Side-chain replacements in a minibinder designed against a peptidyl-prolyl cis-trans isomerase

The starting design was a helical minibinder of 94 residues that lay with its third helix against a peptidyl-prolyl cis-trans isomerase from Alphaproteobacteria. All structures and changes in binding described here were predicted by computation, not measured.

Target sequence: MSTIKNGDIIAMHYTGTLDDGEVFDSSVERDEPLRFTVGEGTLIPGLEKALLGMRAGDTKKITVIPSEAYGEWIEELVRDFPREMFPTDMKLEPGLQFSVGQDDDDSMSATIIEIDGDVITLDANHPLAGENLTFDIKILEVVPDSD

Starting design: SLKKEFKKVFKEFFEFFSNEDKDNVEELEELLKEMSKNLAKFERADQSIRLSINMMLNYLEFLDPDSEEYKKALEEFREEILEELKEKLKKLNQ

In silico complex, binder last:
């Protein structure tokens, strides 16, 4: 059986967990294997690198650091804004997510994490920024590119 | 060299916003958009100014561009951006 290299099409199951054991994503829970071409940037860099050299039937547990996943958590992306900068008819509550900025090319996602009177605290980090991501992987199928 | 590139970008925008032409509201909005796009290219840079600009641009979309509220909001945003640029440039020189 050939080992996974860039250009191969693979099918795999995975379960992703945070350091506290919380599952943040799982193809097993959806009962739907992930199918993709390796090397096209479909997965976070640390996960895609870890697949190279594996074979069908292989299992692996890896931990991906933030710099090879969704990036470092940036404290300065937690910012306060006055209520007046939000539509007056919008009901604000902690946990509300929305897009900030122009269209697809130049937008940021932000979450309200605190409301204290007229002060609204936004967090514009990716929800998984700063987290180590641990993946339990099982390779189901490898379709070699041009071997 | 990334720190050097950020200093250059921030200095250019600081100088522009300091030399503001109050009669050119459309130019100011376009420069806010351009600044946000330039800051997006520096993903490992401090993105706090980009967040501020995008919130300001979202707010301006709810206002009539010909209104006094729009004009007033742009002037207030100009002052806020100048202060943030000043703070960032101060930190980059430390």
């Amino acid at each position: 059986m050939s080992t996974i290299k860039n250009g191969d099409i693979i099918a795999m199951h995975y379960t992703g967990t945070l350091d506290d054991g919380e599952v943040f994503d799982s193809s097993v829970e959806r009962d739907e294997p992930l199918r993709f071409t390796v090397g096209e940037g479909t997965l976070i860099p640390g996960l895609e690198k870890a697949l190279l050299g594996m074979r069908a039937g292989d299992t692996k547990k890896i931990t991906v650091i933030p710099s090879e996943a969704y990036g470092e958590w940036i404290e300065e992306l937690v910012r306060d804004f006055p209520r007046e900068m939000f539509p007056t008819d919008m009901k604000l509550e902690p946990g509300l997510q929305f897009s900030v900025g122009q269209d697809d090319d130049d937008s940021m996602s932000a979450t309200i994490i605190e409301i204290d009177g007229d002060v609204i605290t936004l967090d514009a980090n990716h929800p998984l920024a700063g987290e180590n991501l641990t993946f339990d992987i099982k390779i189901l199928e490898v379709v070699p590119d041009s071997d | 060299s990334l720190k050097k590139e950020f200093k250059k970008v921030f200095k250019e925008f600081f100088e522009f916003f300091s030399n503001e032409d109050k009669d050119n509201v459309e130019e100011l909005e376009e420069l806010l958009k351009e600044m946000s796009k330039n800051l997006a290219k520096f993903e490992r840079a401090d993105q706090s100014i980009r967040l501020s600009i995008n919130m300001m641009l979202n707010y301006l979309e709810f206002l009539d561009p010909d209104s006094e509220e729009y004009k007033k909001a742009l002037e207030e945003f100009r002052e806020e951006i100048l202060e943030e640029l000043k703070e960032k440039l101060k930190k980059l020189n430390q």

At the centre of the interface, binder L51 and M55 met a hydrophobic patch that included target F81, M85, V100 and M108. On one flank, binder R50 formed a salt bridge with target D106, and binder N58 hydrogen-bonded to the backbone of target G101. On the other, E84 and K91 of the binder's fourth helix paired with target R79 and E76, respectively.

Candidate 1 combined M55W and F77P. The methionine had nestled among target F81, M85, F86, V100 and L122, while the phenylalanine reached target M85 from helix 4. The modelled interaction became weaker. Tryptophan added target F98 and a hydrogen bond to the M85 backbone, but proline made no lasting contact. Proline may have disturbed its helix, or the indole may have crowded the patch.

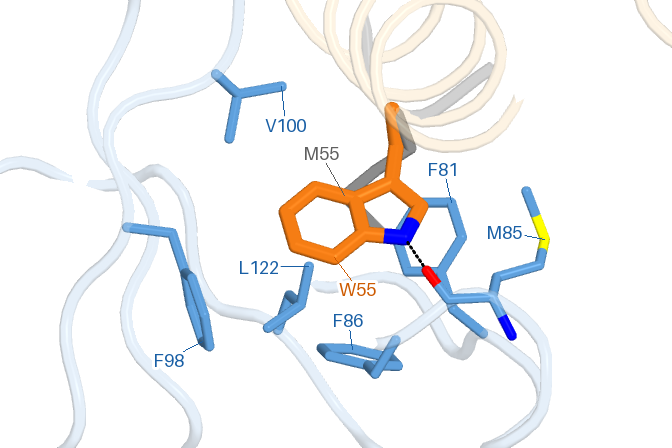
M55W beside target F81, M85, F86 and F98, with the old side chain gray, the new one orange and target residues blue. Throughout, dashed lines are the polar contacts of just the one model drawn; the description keeps to bonds found in a majority of the models.

Candidate 2 carried E84M, replacing the binder glutamate that paired with target R79. The strength of the modelled interaction was essentially unchanged. Methionine only grazed the arginine, suggesting that the salt bridge contributed little. The replacement was not kept.

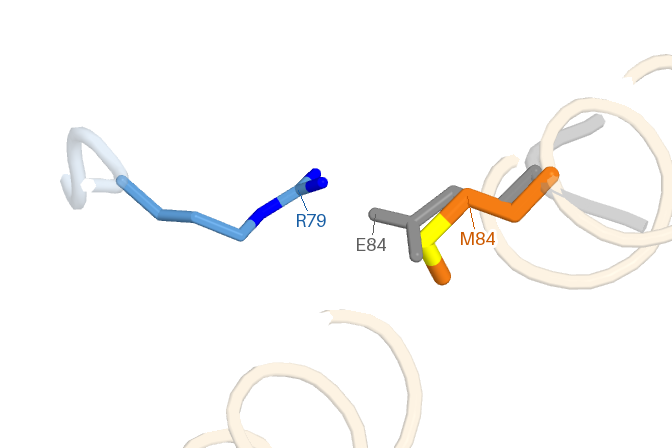
Binder replacement E84M beside target R79.

In candidate 3, M55H changed the methionine on the hydrophobic patch, and L57V shortened a leucine resting against target Q102. Together they weakened the modelled interaction. Valine still touched Q102, whereas histidine bonded to the backbone of target M85 and lost V100 and L122. A polar ring probably suited this nonpolar surface poorly, although its effect was not isolated.

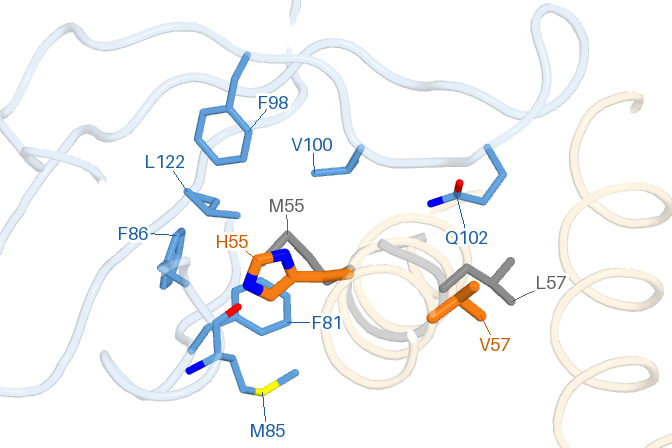
M55H and L57V with target F81, M85, V100, Q102 and L122.

Candidate 4 paired L51F with N58S. The leucine had touched target R79, F81, M108 and A124, and the asparagine target V100 and G101. The modelled interaction stayed about level, and neither replacement was retained. Phenylalanine extended to target L77, V100, A110 and L122, while serine kept the G101 hydrogen bond but left V100. The effects may have cancelled, or both may have been small.

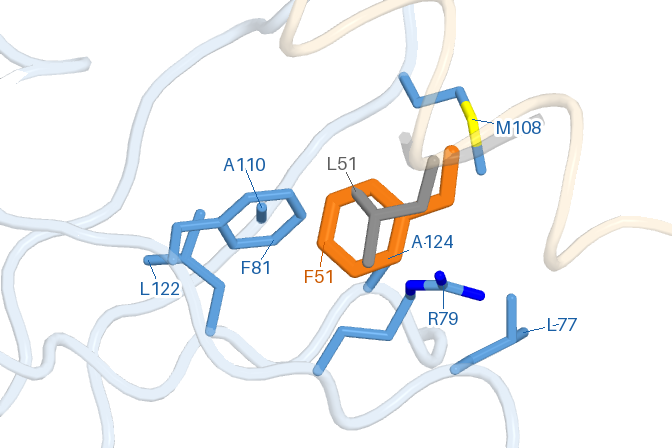
L51F among target L77, R79, F81, M108 and L122.

Candidate 5 introduced Q47H, at a residue that skimmed target L77 and M108, and L57K, at the leucine against target Q102. The result was a weaker modelled interaction. Histidine remained peripheral, and lysine traded Q102 for a salt bridge with target D106. That aspartate already had binder R50 as a partner, so another charge may not have repaid the lost packing.

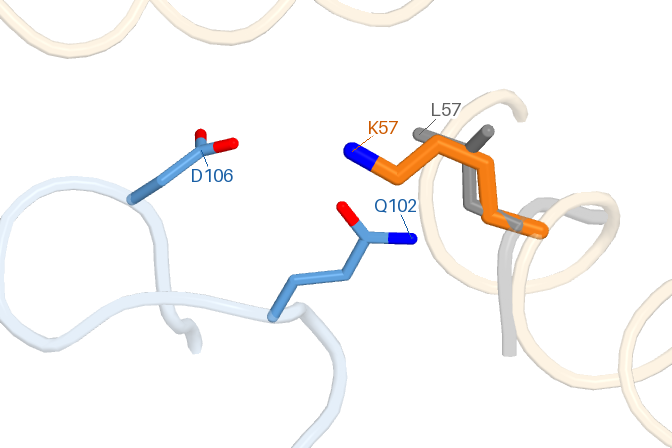
L57K with target Q102 and D106.

Candidate 6 made the single replacement F62I, where the ring had leaned on target P87. Little changed in the modelled interaction, and phenylalanine stayed. Isoleucine touched the same proline, so this contact apparently did not require an aromatic ring.

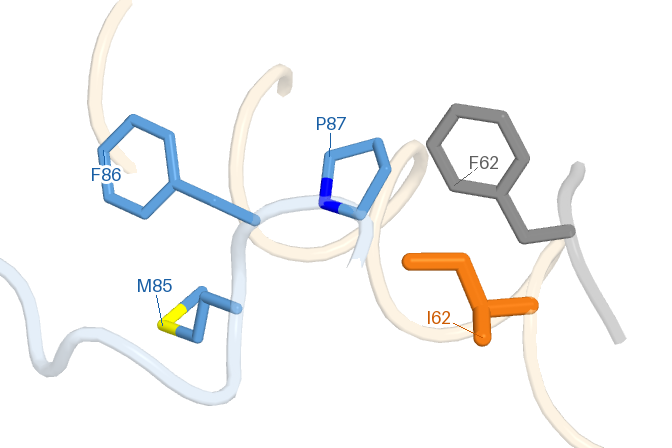
F62I near target M85, F86 and P87.

In candidate 7, N54Q lengthened a helix 3 side chain lying over target V100 and G101. The modelled interaction held steady, leaving the starting design as the best design so far. Glutamine preserved those contacts and hydrogen-bonded to target D106, a gain perhaps offset by the cost of taking polar groups out of water.

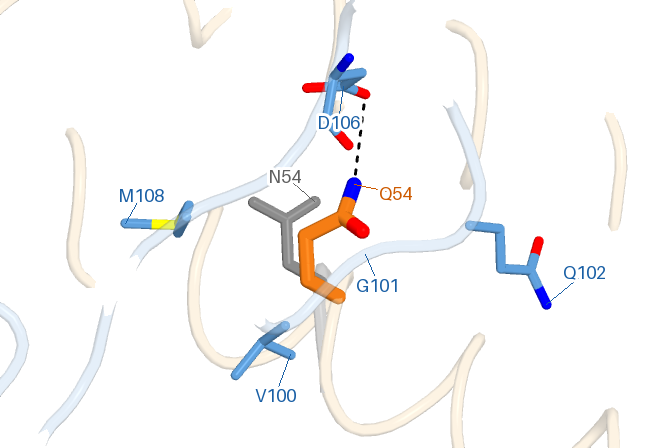
N54Q with target V100, G101 and D106.

Candidate 8 joined S52L, at a serine hydrogen-bonded to target R79, with M55V on the hydrophobic patch. The modelled interaction grew stronger, and this became the best design so far. Leucine lay against target R79 and F81, while valine retained target F81, M85 and V100. Binder R44 gained a hydrogen bond to the backbone of target Y70, and binder S48 formed new ones to target E76 and R79. The pair plausibly covered the patch with a better nonpolar fit, but neither replacement could be credited alone.

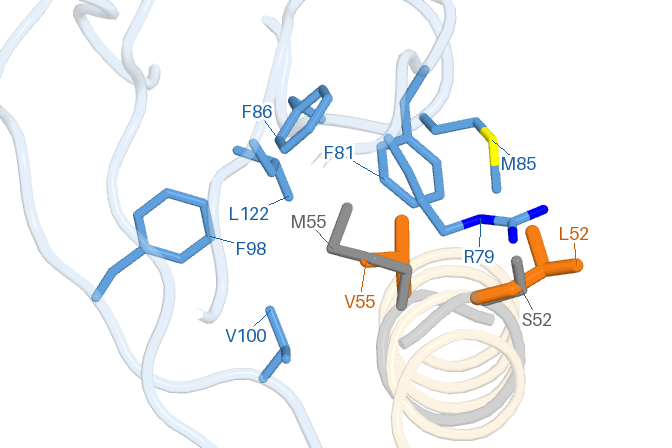
S52L and M55V with target R79, F81, M85 and V100.

Candidate 9 added Y59R and E84D to that design. The tyrosine had rested on target E84 and M85, and the binder's own E84 had paired with target R79. This weakened the modelled interaction. Aspartate preserved the salt bridge, and arginine kept the tyrosine's partners while bonding to the backbone of target E84. However, binder L52 and F77 lost their contacts with target F81 and M85, respectively, so looser hydrophobic packing may have outweighed the polar gains.

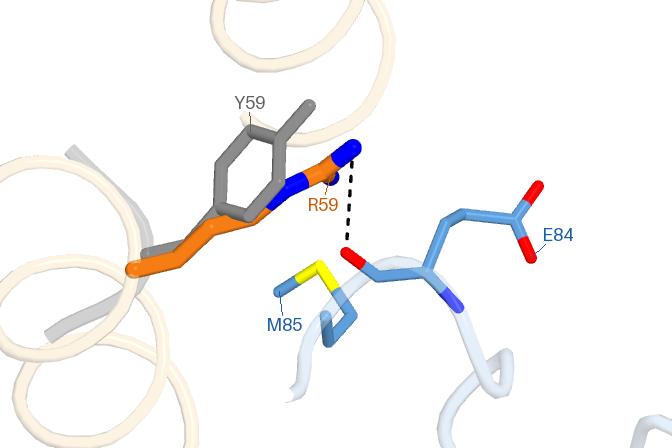
Y59R beside target E84 and M85.

Candidate 10 contained R50S and N54D. The arginine had engaged target D106, S107 and M108, and the asparagine target V100, G101 and the D106 backbone. The modelled interaction came out weaker. Serine scarcely reached M108, and the salt bridge disappeared. Aspartate stayed over V100 and G101 without the backbone bond. Removing a positive charge and adding a negative one near target D106 was probably unfavorable.

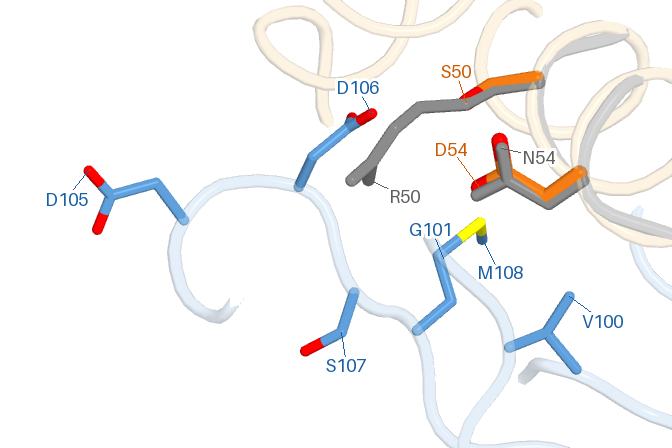
R50S and N54D with target V100, G101, D106, S107 and M108.

Candidate 11 combined N58R, at the asparagine contacting target V100 and G101, with K88I, at a helix 4 position lacking a stable target contact. The modelled interaction lost strength. Isoleucine likewise found no partner, while arginine shifted to target F98, and binder R44 lost its hydrogen bonds to target Y70, E72 and N125. Giving up the G101 backbone bond, which serine had preserved, may have contributed.

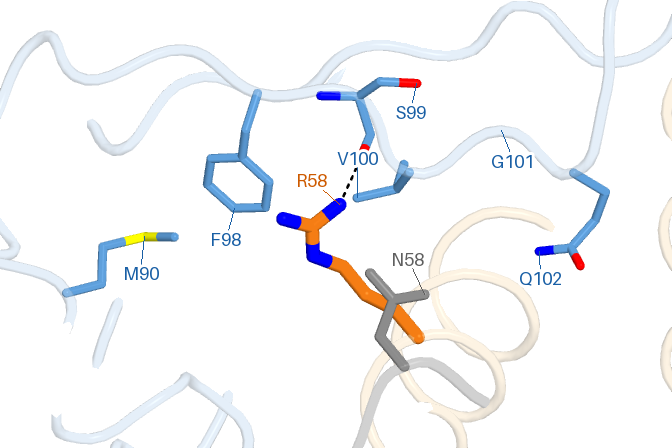
N58R near target F98, V100 and G101.

Candidate 12 brought R50Q and N54R to the two binder positions that contacted target D106. A weaker modelled interaction followed. Glutamine touched only target M108, while the new arginine took over the D106 salt bridge and spread across target V100, G101, S107 and M108. Binder R44 again lost its hydrogen bonds. A charge at position 54 seemed not to substitute for binder R50, although either replacement could have caused the decline.

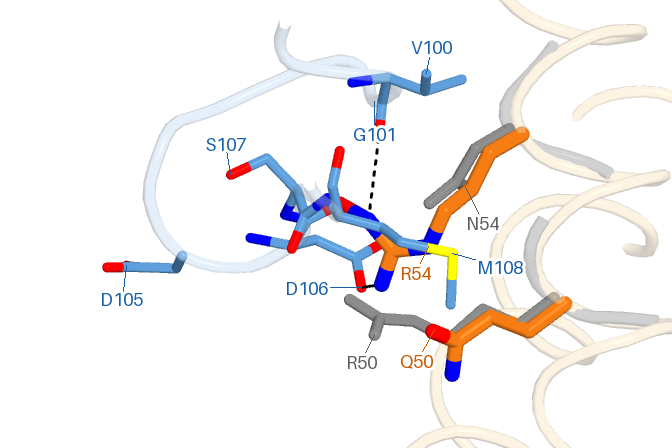
R50Q and N54R with target V100, D106, S107 and M108.

Candidate 13 carried N54L, at the asparagine contacting target V100, G101 and D106, and E80I, at a helix 4 glutamate with no persistent target partner. The modelled interaction strengthened, and both replacements were carried forward. Leucine lay against target V100, G101, D106, S107 and M108, while isoleucine stayed out of steady contact. Extended nonpolar packing beside an intact binder R50 was the likelier explanation, but an indirect effect of E80I remained possible.

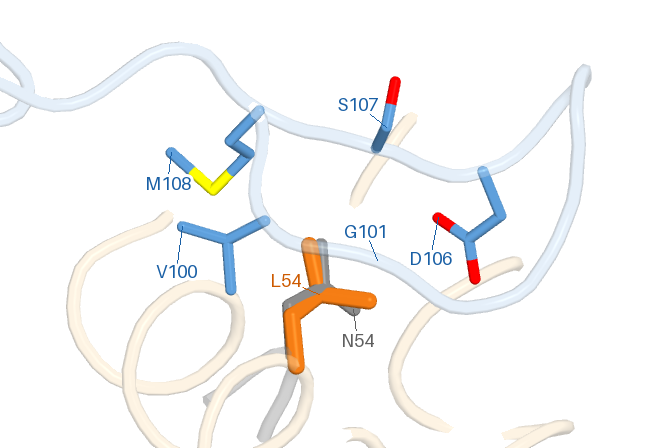
N54L against target V100, G101, D106, S107 and M108.

In candidate 14, S48G removed a side chain that hydrogen-bonded to target R79 and the backbone of target E76. The modelled interaction became stronger, making this the best design so far. Glycine only brushed target E76, L77 and R79, and binder L52 lost contact with R79. These contacts did not explain the gain.

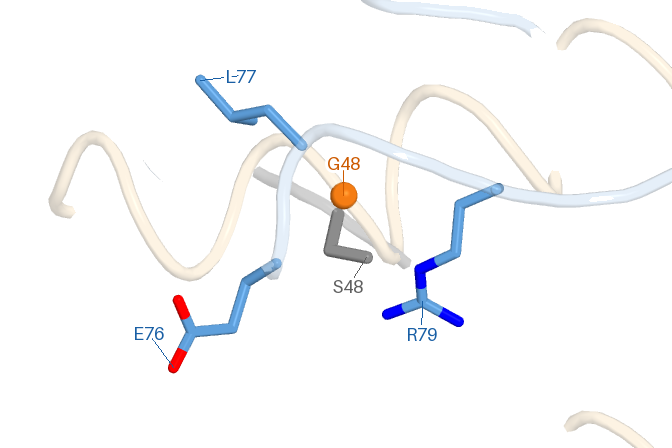
S48G beside target E76, L77 and R79.

Candidate 15 applied L51F alone, where the leucine now touched target R79, F81, M108 and L122. The modelled interaction weakened, so leucine was retained. The ring again reached more of the target, but binder R44, A45 and V55 lost their packing against target G71, E76 and M85, respectively. Its bulk may have displaced neighboring contacts here, despite being tolerated alongside N58S in the starting design.

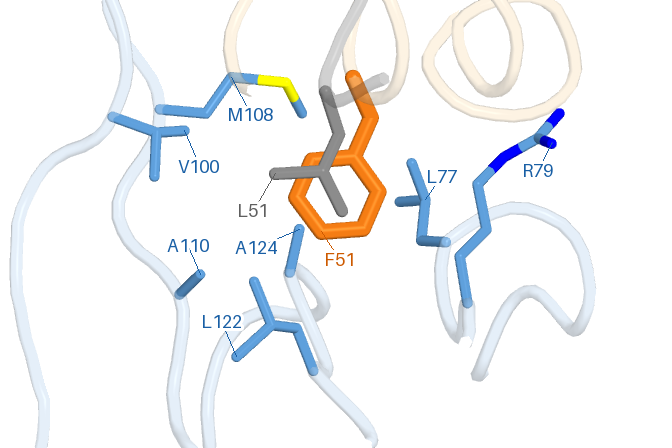
L51F among target L77, R79, V100, M108 and A110.

The best design overall was candidate 14, carrying S48G, S52L, N54L, M55V and E80I. Its modelled interaction was far stronger than that of the starting design, and its interface was predicted with confidence.

Final design: SLKKEFKKVFKEFFEFFSNEDKDNVEELEELLKEMSKNLAKFERADQGIRLLILVMLNYLEFLDPDSEEYKKALEEFREIILEELKEKLKKLNQ

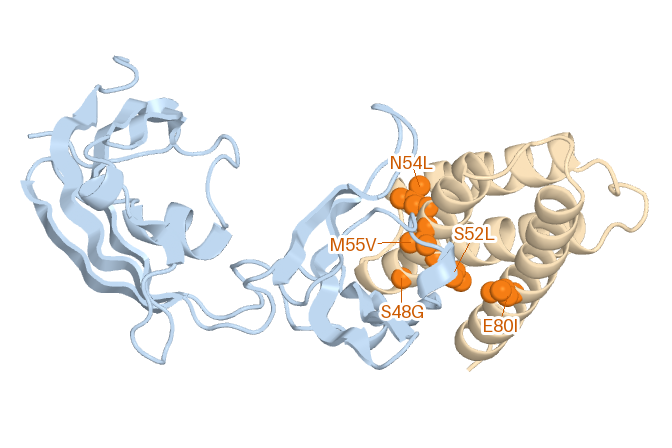
The final complex, with the target pale blue, the binder pale orange and side chains that differ from the start as orange spheres.

For this target, the predictions favored a helix presenting moderately sized aliphatic side chains to target F81, M85, V100 and M108: leucine at binder positions 51, 52 and 54, and valine at 55, although the last three arrived in paired replacements. Around that core they favored arginine at 50 facing target D106, a short hydrogen-bonding residue at 58 for the backbone of target G101, and glycine at 48. Binder position 62 tolerated isoleucine, and the salt bridge from binder position 84 appeared dispensable. Choices to avoid, mostly inferred from paired replacements, were bulky or polar rings at 55, phenylalanine at 51 in the remodelled core, loss of binder R50, charged residues at 54, 57, 58 or 59, and proline within helix 4. Additional contacts alone were a poor guide to stronger predicted binding.